Scientist: The target is ferrous iron transport protein A from Clostridia, or possibly one domain of it, and the binder is a nanobody.

The target sequence is MPISMATVGTAYTIKKISGNTEVRSHLKSMGFNEGTEVKLITQLDGDVIIHVKESRVAINKDQARHILV

The starting nanobody is QVQLVESGGGLVQVGGSLRLSCVVSGSIFSSSTVGWYRQAPGKRREMVADILSNGNTNYAGSVKGRFTISRDNAKKTSYLQMNNVKPEDTGVYYCRLVDETFYWGQGTQVTVSS

The predicted pose of the binder on its target:
Amino acid sequence: MPISMATVGTAYTIKKISGNTEVRSHLKSMGFNEGTEVKLITQLDGDVIIHVKESRVAINKDQARHILV
Amino acid sequence: QVQLVESGGGLVQVGGSLRLSCVVSGSIFSSSTVGWYRQAPGKRREMVADILSNGNTNYAGSVKGRFTISRDNAKKTSYLQMNNVKPEDTGVYYCRLVDETFYWGQGTQVTVSS
């Protein structure tokens, strides 16, 4: 399921990063890789805040749908 | 209380340089993403740069190669070094902290004159 549909505060492991090369590269630069643990912190209107690799990062829902847990 | 205070704005000539600072209080800071945004009159607020806690940076295409974002976790401060400024860089510059929610500063005006 996309991380945007995950339970807030629960840790998940990324199974897949989908999308075209540019989308995948951008997400990887923010720390999102297959096998990485993530936690959905907050959903805000067009965005989500995610804890990944000791960082809190924000991505929009279009990007978040490519992070499959 | 999380508070963000921008400083360093002002008047700068085309081709000149300016450094903005964002000092954060009331946050751990070291685990948060810091971003810089700008808004010109009559335009939407747009992302300029951000820096993750791991040091990775992202830049808007219009500022790549001219602006550099950095952070000093000990001082809970982010810097935006603006080089080779252009008239289109004029606007109010805001810092944003990504923590449990978004926190914004009040903004600092940058005006590029010819």

Where is the site?

Colleague: Numbering each chain sequentially, it spans the target's helical His26, Ser29 and Met30 and a strand surface that includes Leu44, Asp47, Ile49 and Ser55 through Ala58. All structures and binding outcomes here come from computation, not measurement.

Scientist: Each design modifies the incumbent, the best so far, and is compared with it. What happens with the nanobody's Ser31 to Asp in CDR1 and Asp99 to Tyr in CDR3?

Colleague: The predicted effect is about neutral, so the starting design stays. Position 31 loses its backbone hydrogen bond with the target's Arg56. Position 99 trades a salt bridge with that arginine for packing and a backbone hydrogen bond. Losses and gains may cancel.

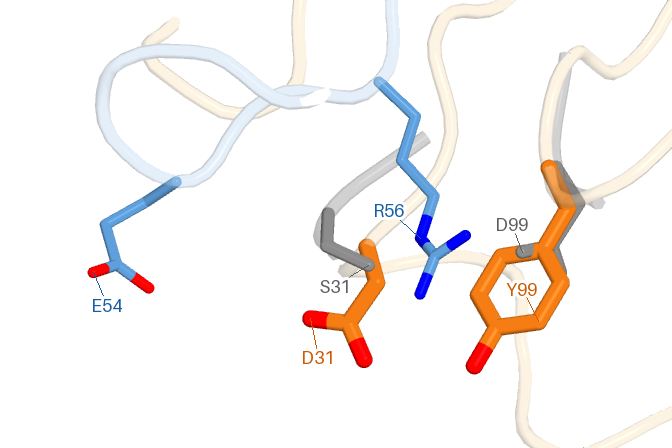
Asp99 to Tyr and Ser31 to Asp near target Glu54 and Arg56, with old side chains gray, new ones orange and target residues blue. Throughout, dashed lines are the polar contacts of just the one model drawn; only those that persist from model to model count as bonds in the text.

Scientist: What about Asn56 to Tyr in CDR2, with Glu100 to Asp in CDR3?

Colleague: This is expected to be a much stronger binder and becomes the incumbent. Asn56 hydrogen-bonds to the backbone of target Ser29, whereas tyrosine lies against His26, Ser29 and Met30 and hydrogen-bonds to His26. The nanobody's Asn54 takes over the Ser29 bond. The shorter Asp100 loses a backbone bond to target Thr42, so better coverage of the helix is the likelier cause, though neither substitution is isolated.

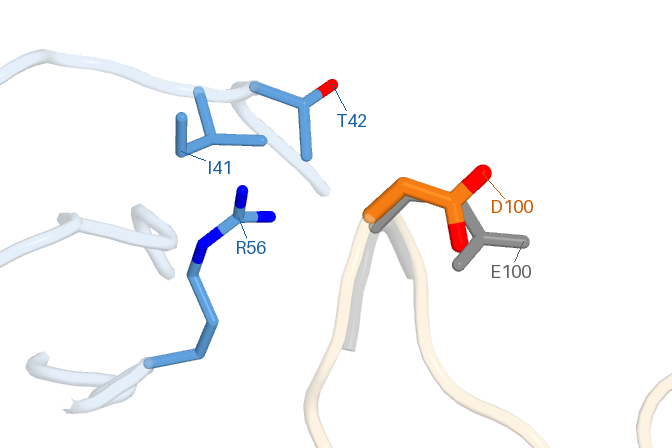
Glu100 to Asp beside target Ile41, Thr42 and Arg56.

Scientist: And Leu52 to Thr in CDR2, plus Val98 to Phe in CDR3?

Colleague: The predicted effect is strongly negative, and neither is kept. In the incumbent, Leu52 rests on target Met30 and Val57, and Val98 on Ile49, Arg56, Val57 and Ala58. The variant cannot be placed reliably. Threonine may cover too little of the hydrophobic surface, or phenylalanine may crowd it.

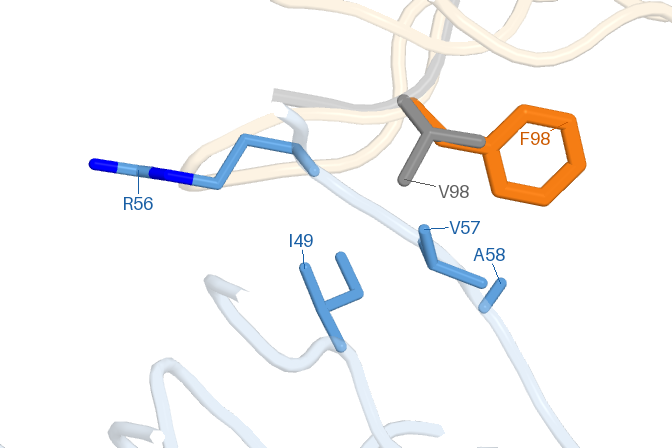
Val98 to Phe, overlaid on the incumbent's pose, with target Ile49, Arg56, Val57 and Ala58.

Scientist: How does Ser31 to His fare alone?

Colleague: It is expected to enhance affinity and is carried forward. Histidine retains serine's backbone hydrogen bond with target Arg56 and adds packing against that residue. Arginine's long side chain offers a surface for a ring, which plausibly explains the gain.

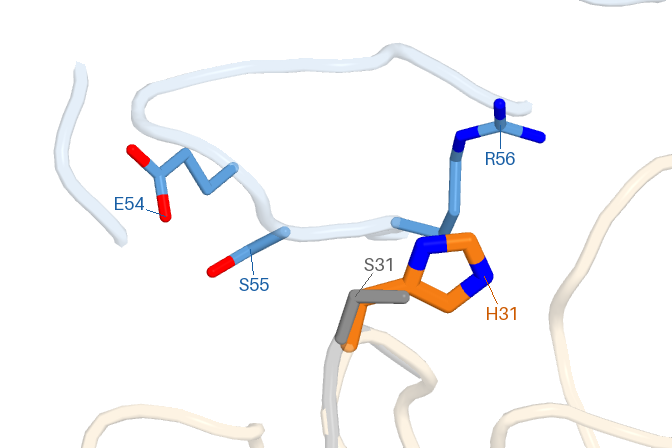
Ser31 to His near target Glu54, Ser55 and Arg56.

Scientist: What does Asp100 to Tyr do?

Colleague: It is expected to reduce affinity, so aspartate stays. Asp100 only grazes the target, while tyrosine settles against target Ile41 and Arg56. However, the nanobody's His31 loses its packing with Arg56. The new ring may disturb a useful contact, so touching more of the target at one position need not help overall.

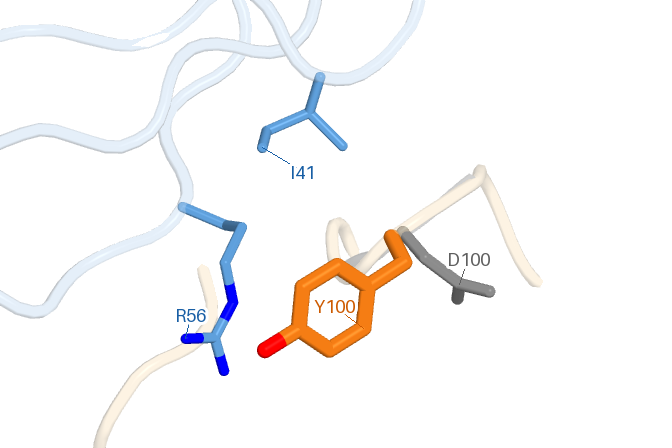
Asp100 to Tyr beside target Ile41 and Arg56.

Scientist: How about Asn54 to Gln in CDR2, with Asp99 to Arg?

Colleague: A much weaker binder is expected, and the incumbent stands. Gln54 hydrogen-bonds to target Ser55 instead of the Ser29 backbone. Arg99 has a backbone bond to target Arg56, but replaces the salt bridge with a potentially repulsive pair of positive charges. The nanobody's His31 and Tyr56 also lose packing with Arg56 and His26, respectively. Either substitution could be responsible.

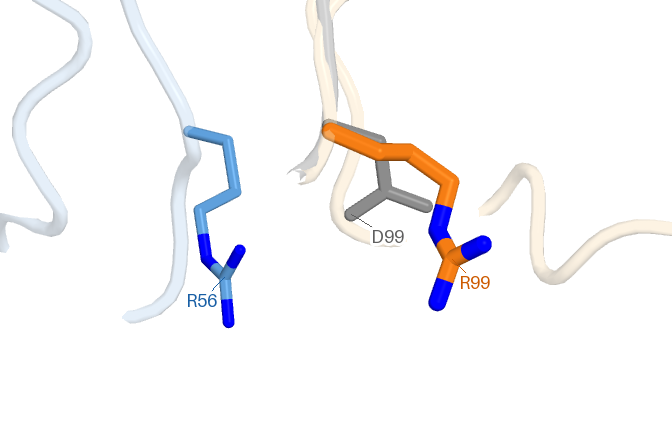
Asp99 to Arg beside target Arg56.

Scientist: Suppose Leu52 goes to Asn and Tyr56 to Trp.

Colleague: That pair is expected to reduce affinity sharply and is dropped. The polar Asn52 only skims target Met30 and Val57, where leucine sits snugly. Trp56 contacts target Ser29, Met30 and Gly31, but lacks tyrosine's packing and hydrogen bond with His26. The nanobody's Asn54 also loses its bond to Ser29. These losses may all contribute.

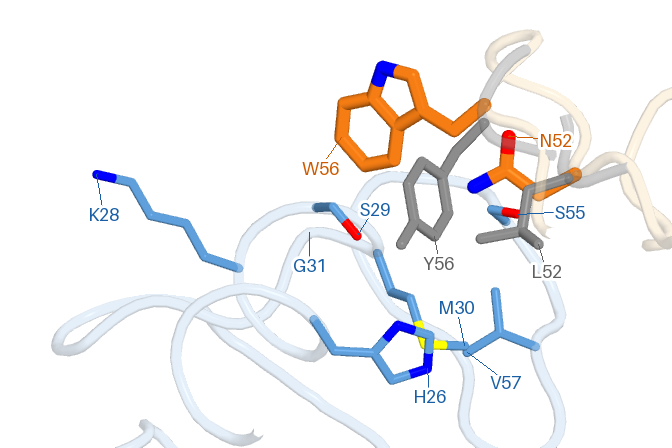
Tyr56 to Trp and Leu52 to Asn near target His26, Ser29, Met30, Gly31 and Val57.

Scientist: Within CDR3, what about Arg96 to Tyr, Val98 to Gln and Phe102 to His?

Colleague: The predicted effect is strongly negative, so all are discarded. In the incumbent, Arg96 just brushes target Ala58, while Val98 and Phe102 cover Ile49 and Ala58, with Phe102 also reaching Leu44 and Asp47. No dependable complex emerges for the variant. More polar side chains may suit this largely hydrophobic patch poorly, but the substitutions cannot be separated.

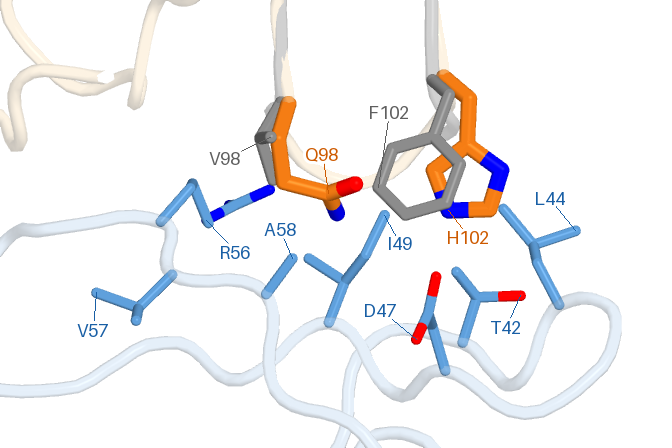
Val98 to Gln and Phe102 to His, overlaid on the incumbent's pose, near target Leu44, Asp47, Ile49 and Ala58.

Scientist: What if Tyr56 alone becomes Phe?

Colleague: That is expected to be a weaker binder, so tyrosine remains. Removing the hydroxyl eliminates the hydrogen bond to target His26, and the ring loses its packing with His26 and Met30, keeping only Ser29. The hydroxyl appears to hold the ring in place along the helix.

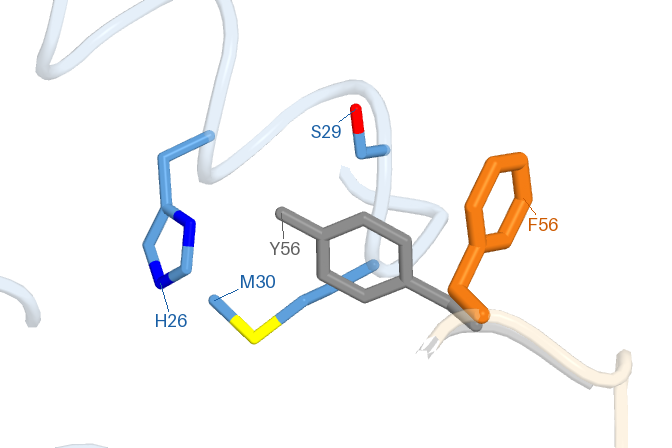
Tyr56 to Phe with target His26, Ser29 and Met30.

Scientist: Consider Ser32 to Arg in CDR1, Ser53 to Asp in CDR2, and Asp100 to Glu.

Colleague: Together they are expected to reduce affinity greatly, and none is retained. In the incumbent, Ser32 and Asp100 lightly touch target Arg56, and Ser53 hydrogen-bonds to target Ser55. The variant's placement is too uncertain to read contacts from. Glu100 is accommodated in the starting design, so suspicion falls more on the new charges at 32 and 53.

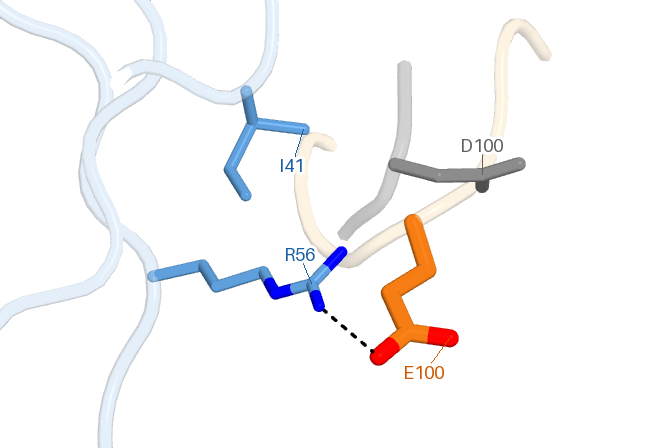
Asp100 to Glu near target Ile41 and Arg56.

Scientist: And Val98 to Lys with Phe102 to Trp?

Colleague: A far weaker binder is expected, leaving the incumbent unchanged. Both original residues lie against target Ile49 and Ala58, but the variant has no trustworthy binding arrangement. Lysine would bring charge to a hydrophobic surface beside target Arg56, and tryptophan may be too bulky.

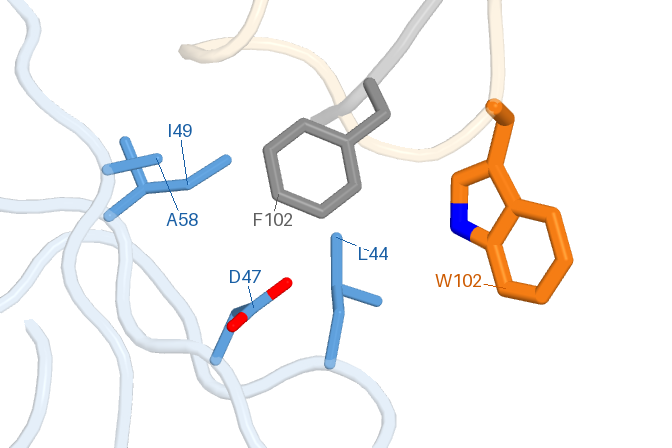
Phe102 to Trp, overlaid on the incumbent's pose, with target Leu44, Asp47, Ile49 and Ala58.

Scientist: What comes of His31 to Gln, Asn58 to Ser in CDR2, and Asp99 to Tyr?

Colleague: The predicted effect is positive, making this the incumbent. Gln31 keeps the backbone bond with target Arg56, although positions 31 and 98 stop packing against it. Tyr99 now lies along that arginine and makes a backbone bond to it in place of the salt bridge. Position 58 only grazes target His26, before and after. Tyr99 may help here, where Asp31 could have masked it earlier, but no design isolates it.

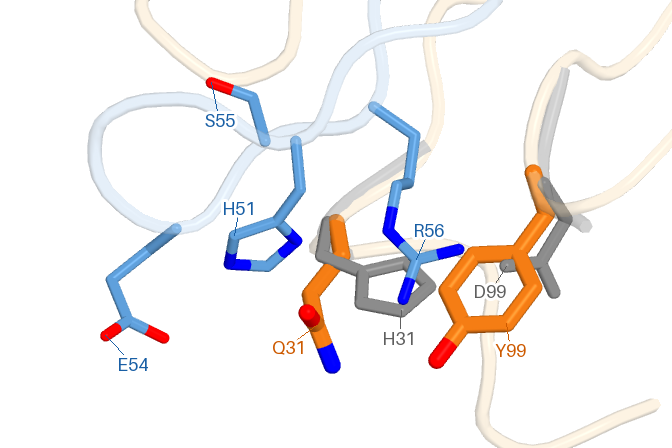
His31 to Gln and Asp99 to Tyr near target His51, Glu54, Ser55 and Arg56.

Scientist: How do Ser58 to Pro and Phe102 to Tyr compare?

Colleague: They are expected to enhance affinity, and both carry forward. Proline's ring sits against target His26, which serine scarcely reaches. Tyr102 keeps the contacts with target Leu44, Ile49 and Ala58, and adds packing and a hydrogen bond with Asp47. Either could outweigh the accompanying loss of the bond between the nanobody's Ser53 and target Ser55.

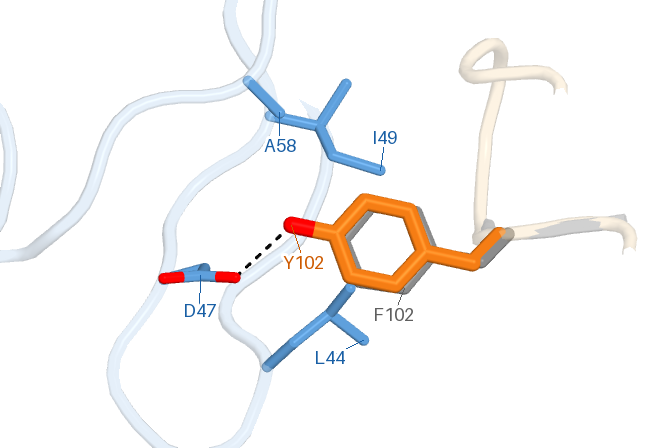
Phe102 to Tyr with target Leu44, Asp47, Ile49 and Ala58.

Scientist: What about Ser53 to Leu and Tyr102 to Lys?

Colleague: The predicted effect is heavily negative, and the incumbent holds. Its Ser53 makes only slight contact with target Ser55, while Tyr102 covers the patch around target Ile49. The variant finds no convincing placement. Lysine could in principle pair with target Asp47, but lacks the ring's broad surface, and leucine may not fit at 53.

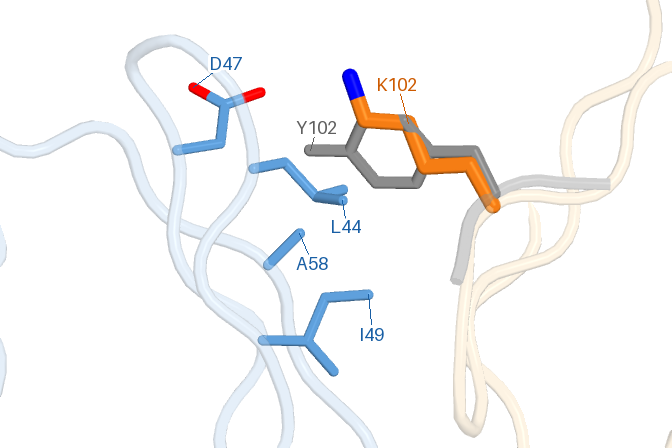
Tyr102 to Lys, overlaid on the incumbent's pose, with target Leu44, Asp47, Ile49 and Ala58.

Scientist: And returning Tyr102 to Phe on its own?

Colleague: Affinity is expected to stay about the same, so Tyr102 remains. Phenylalanine keeps the packing but loses the hydrogen bond to target Asp47, while the nanobody's Val98 gains contact with target Val57. This hydroxyl seems dispensable, which points to Pro58 as the main source of the earlier predicted gain.

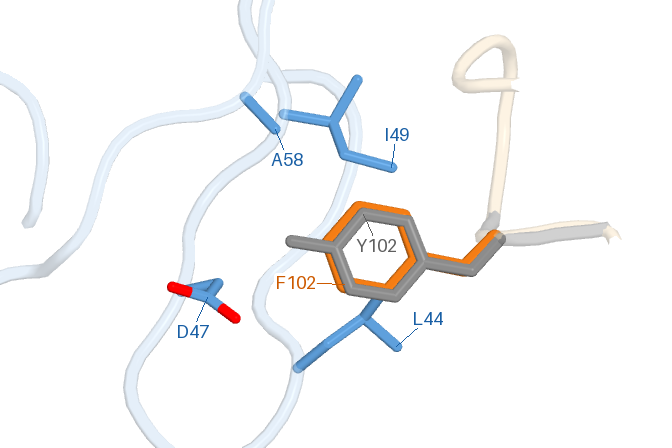
Tyr102 to Phe with target Leu44, Asp47, Ile49 and Ala58.

Scientist: What does Thr33 to Met in CDR1 do?

Colleague: It is expected to reduce affinity severely and is not kept. Thr33 hydrogen-bonds to the backbone of target Arg56 through both its own backbone and its side chain. With methionine, no reliable complex is predicted. The missing hydroxyl and extra length probably disrupt this close pairing.

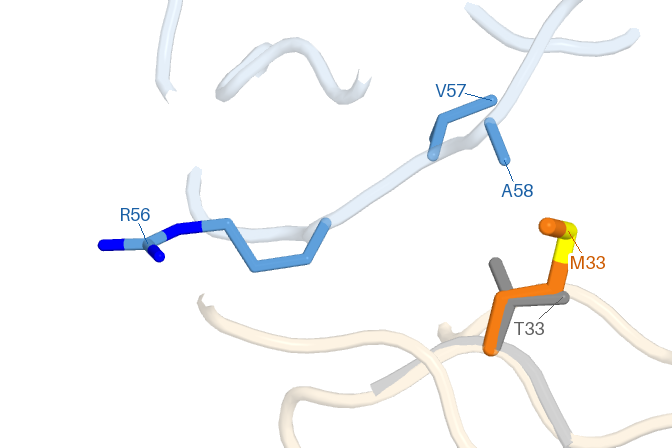
Thr33 to Met, overlaid on the incumbent's pose, with target Arg56, Val57 and Ala58.

Scientist: Which design is best overall?

Colleague: The one carrying Ser31 to Gln, Asn56 to Tyr, Asn58 to Pro, Asp99 to Tyr, Glu100 to Asp and Phe102 to Tyr. It is expected to be a much stronger binder than the start, with a confidently modelled interface.

Its sequence is QVQLVESGGGLVQVGGSLRLSCVVSGSIFSQSTVGWYRQAPGKRREMVADILSNGYTPYAGSVKGRFTISRDNAKKTSYLQMNNVKPEDTGVYYCRLVYDTYYWGQGTQVTVSS

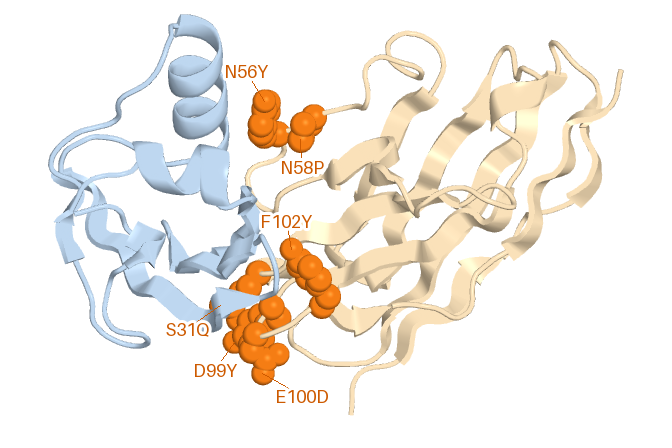
The whole final complex, with the target pale blue, the nanobody pale orange and side chains that differ from the start as orange spheres.

Scientist: So what does this target want from a binder?

Colleague: Along the target's helix, the predictions favor nanobody Tyr56 with its hydroxyl bonded to His26, Pro58 against that histidine, and Asn54 bonded to the Ser29 backbone. At target Arg56, they favor backbone pairing from positions 31 and 33, the small hydroxyl-bearing Thr33, and packing along the arginine, here from Tyr99. A salt bridge there appears optional.

For the hydrophobic surface, they favor Leu52 against target Met30 and Val57, compact Val98 against Ile49 and Ala58, and either Phe or Tyr at 102. They argue against Met33, Phe56 and Tyr100. Less certainly, since these substitutions come in combinations, they disfavor polar residues at 52, bulky or polar ones at 98, His, Trp or Lys at 102, and added positive charge near target Arg56.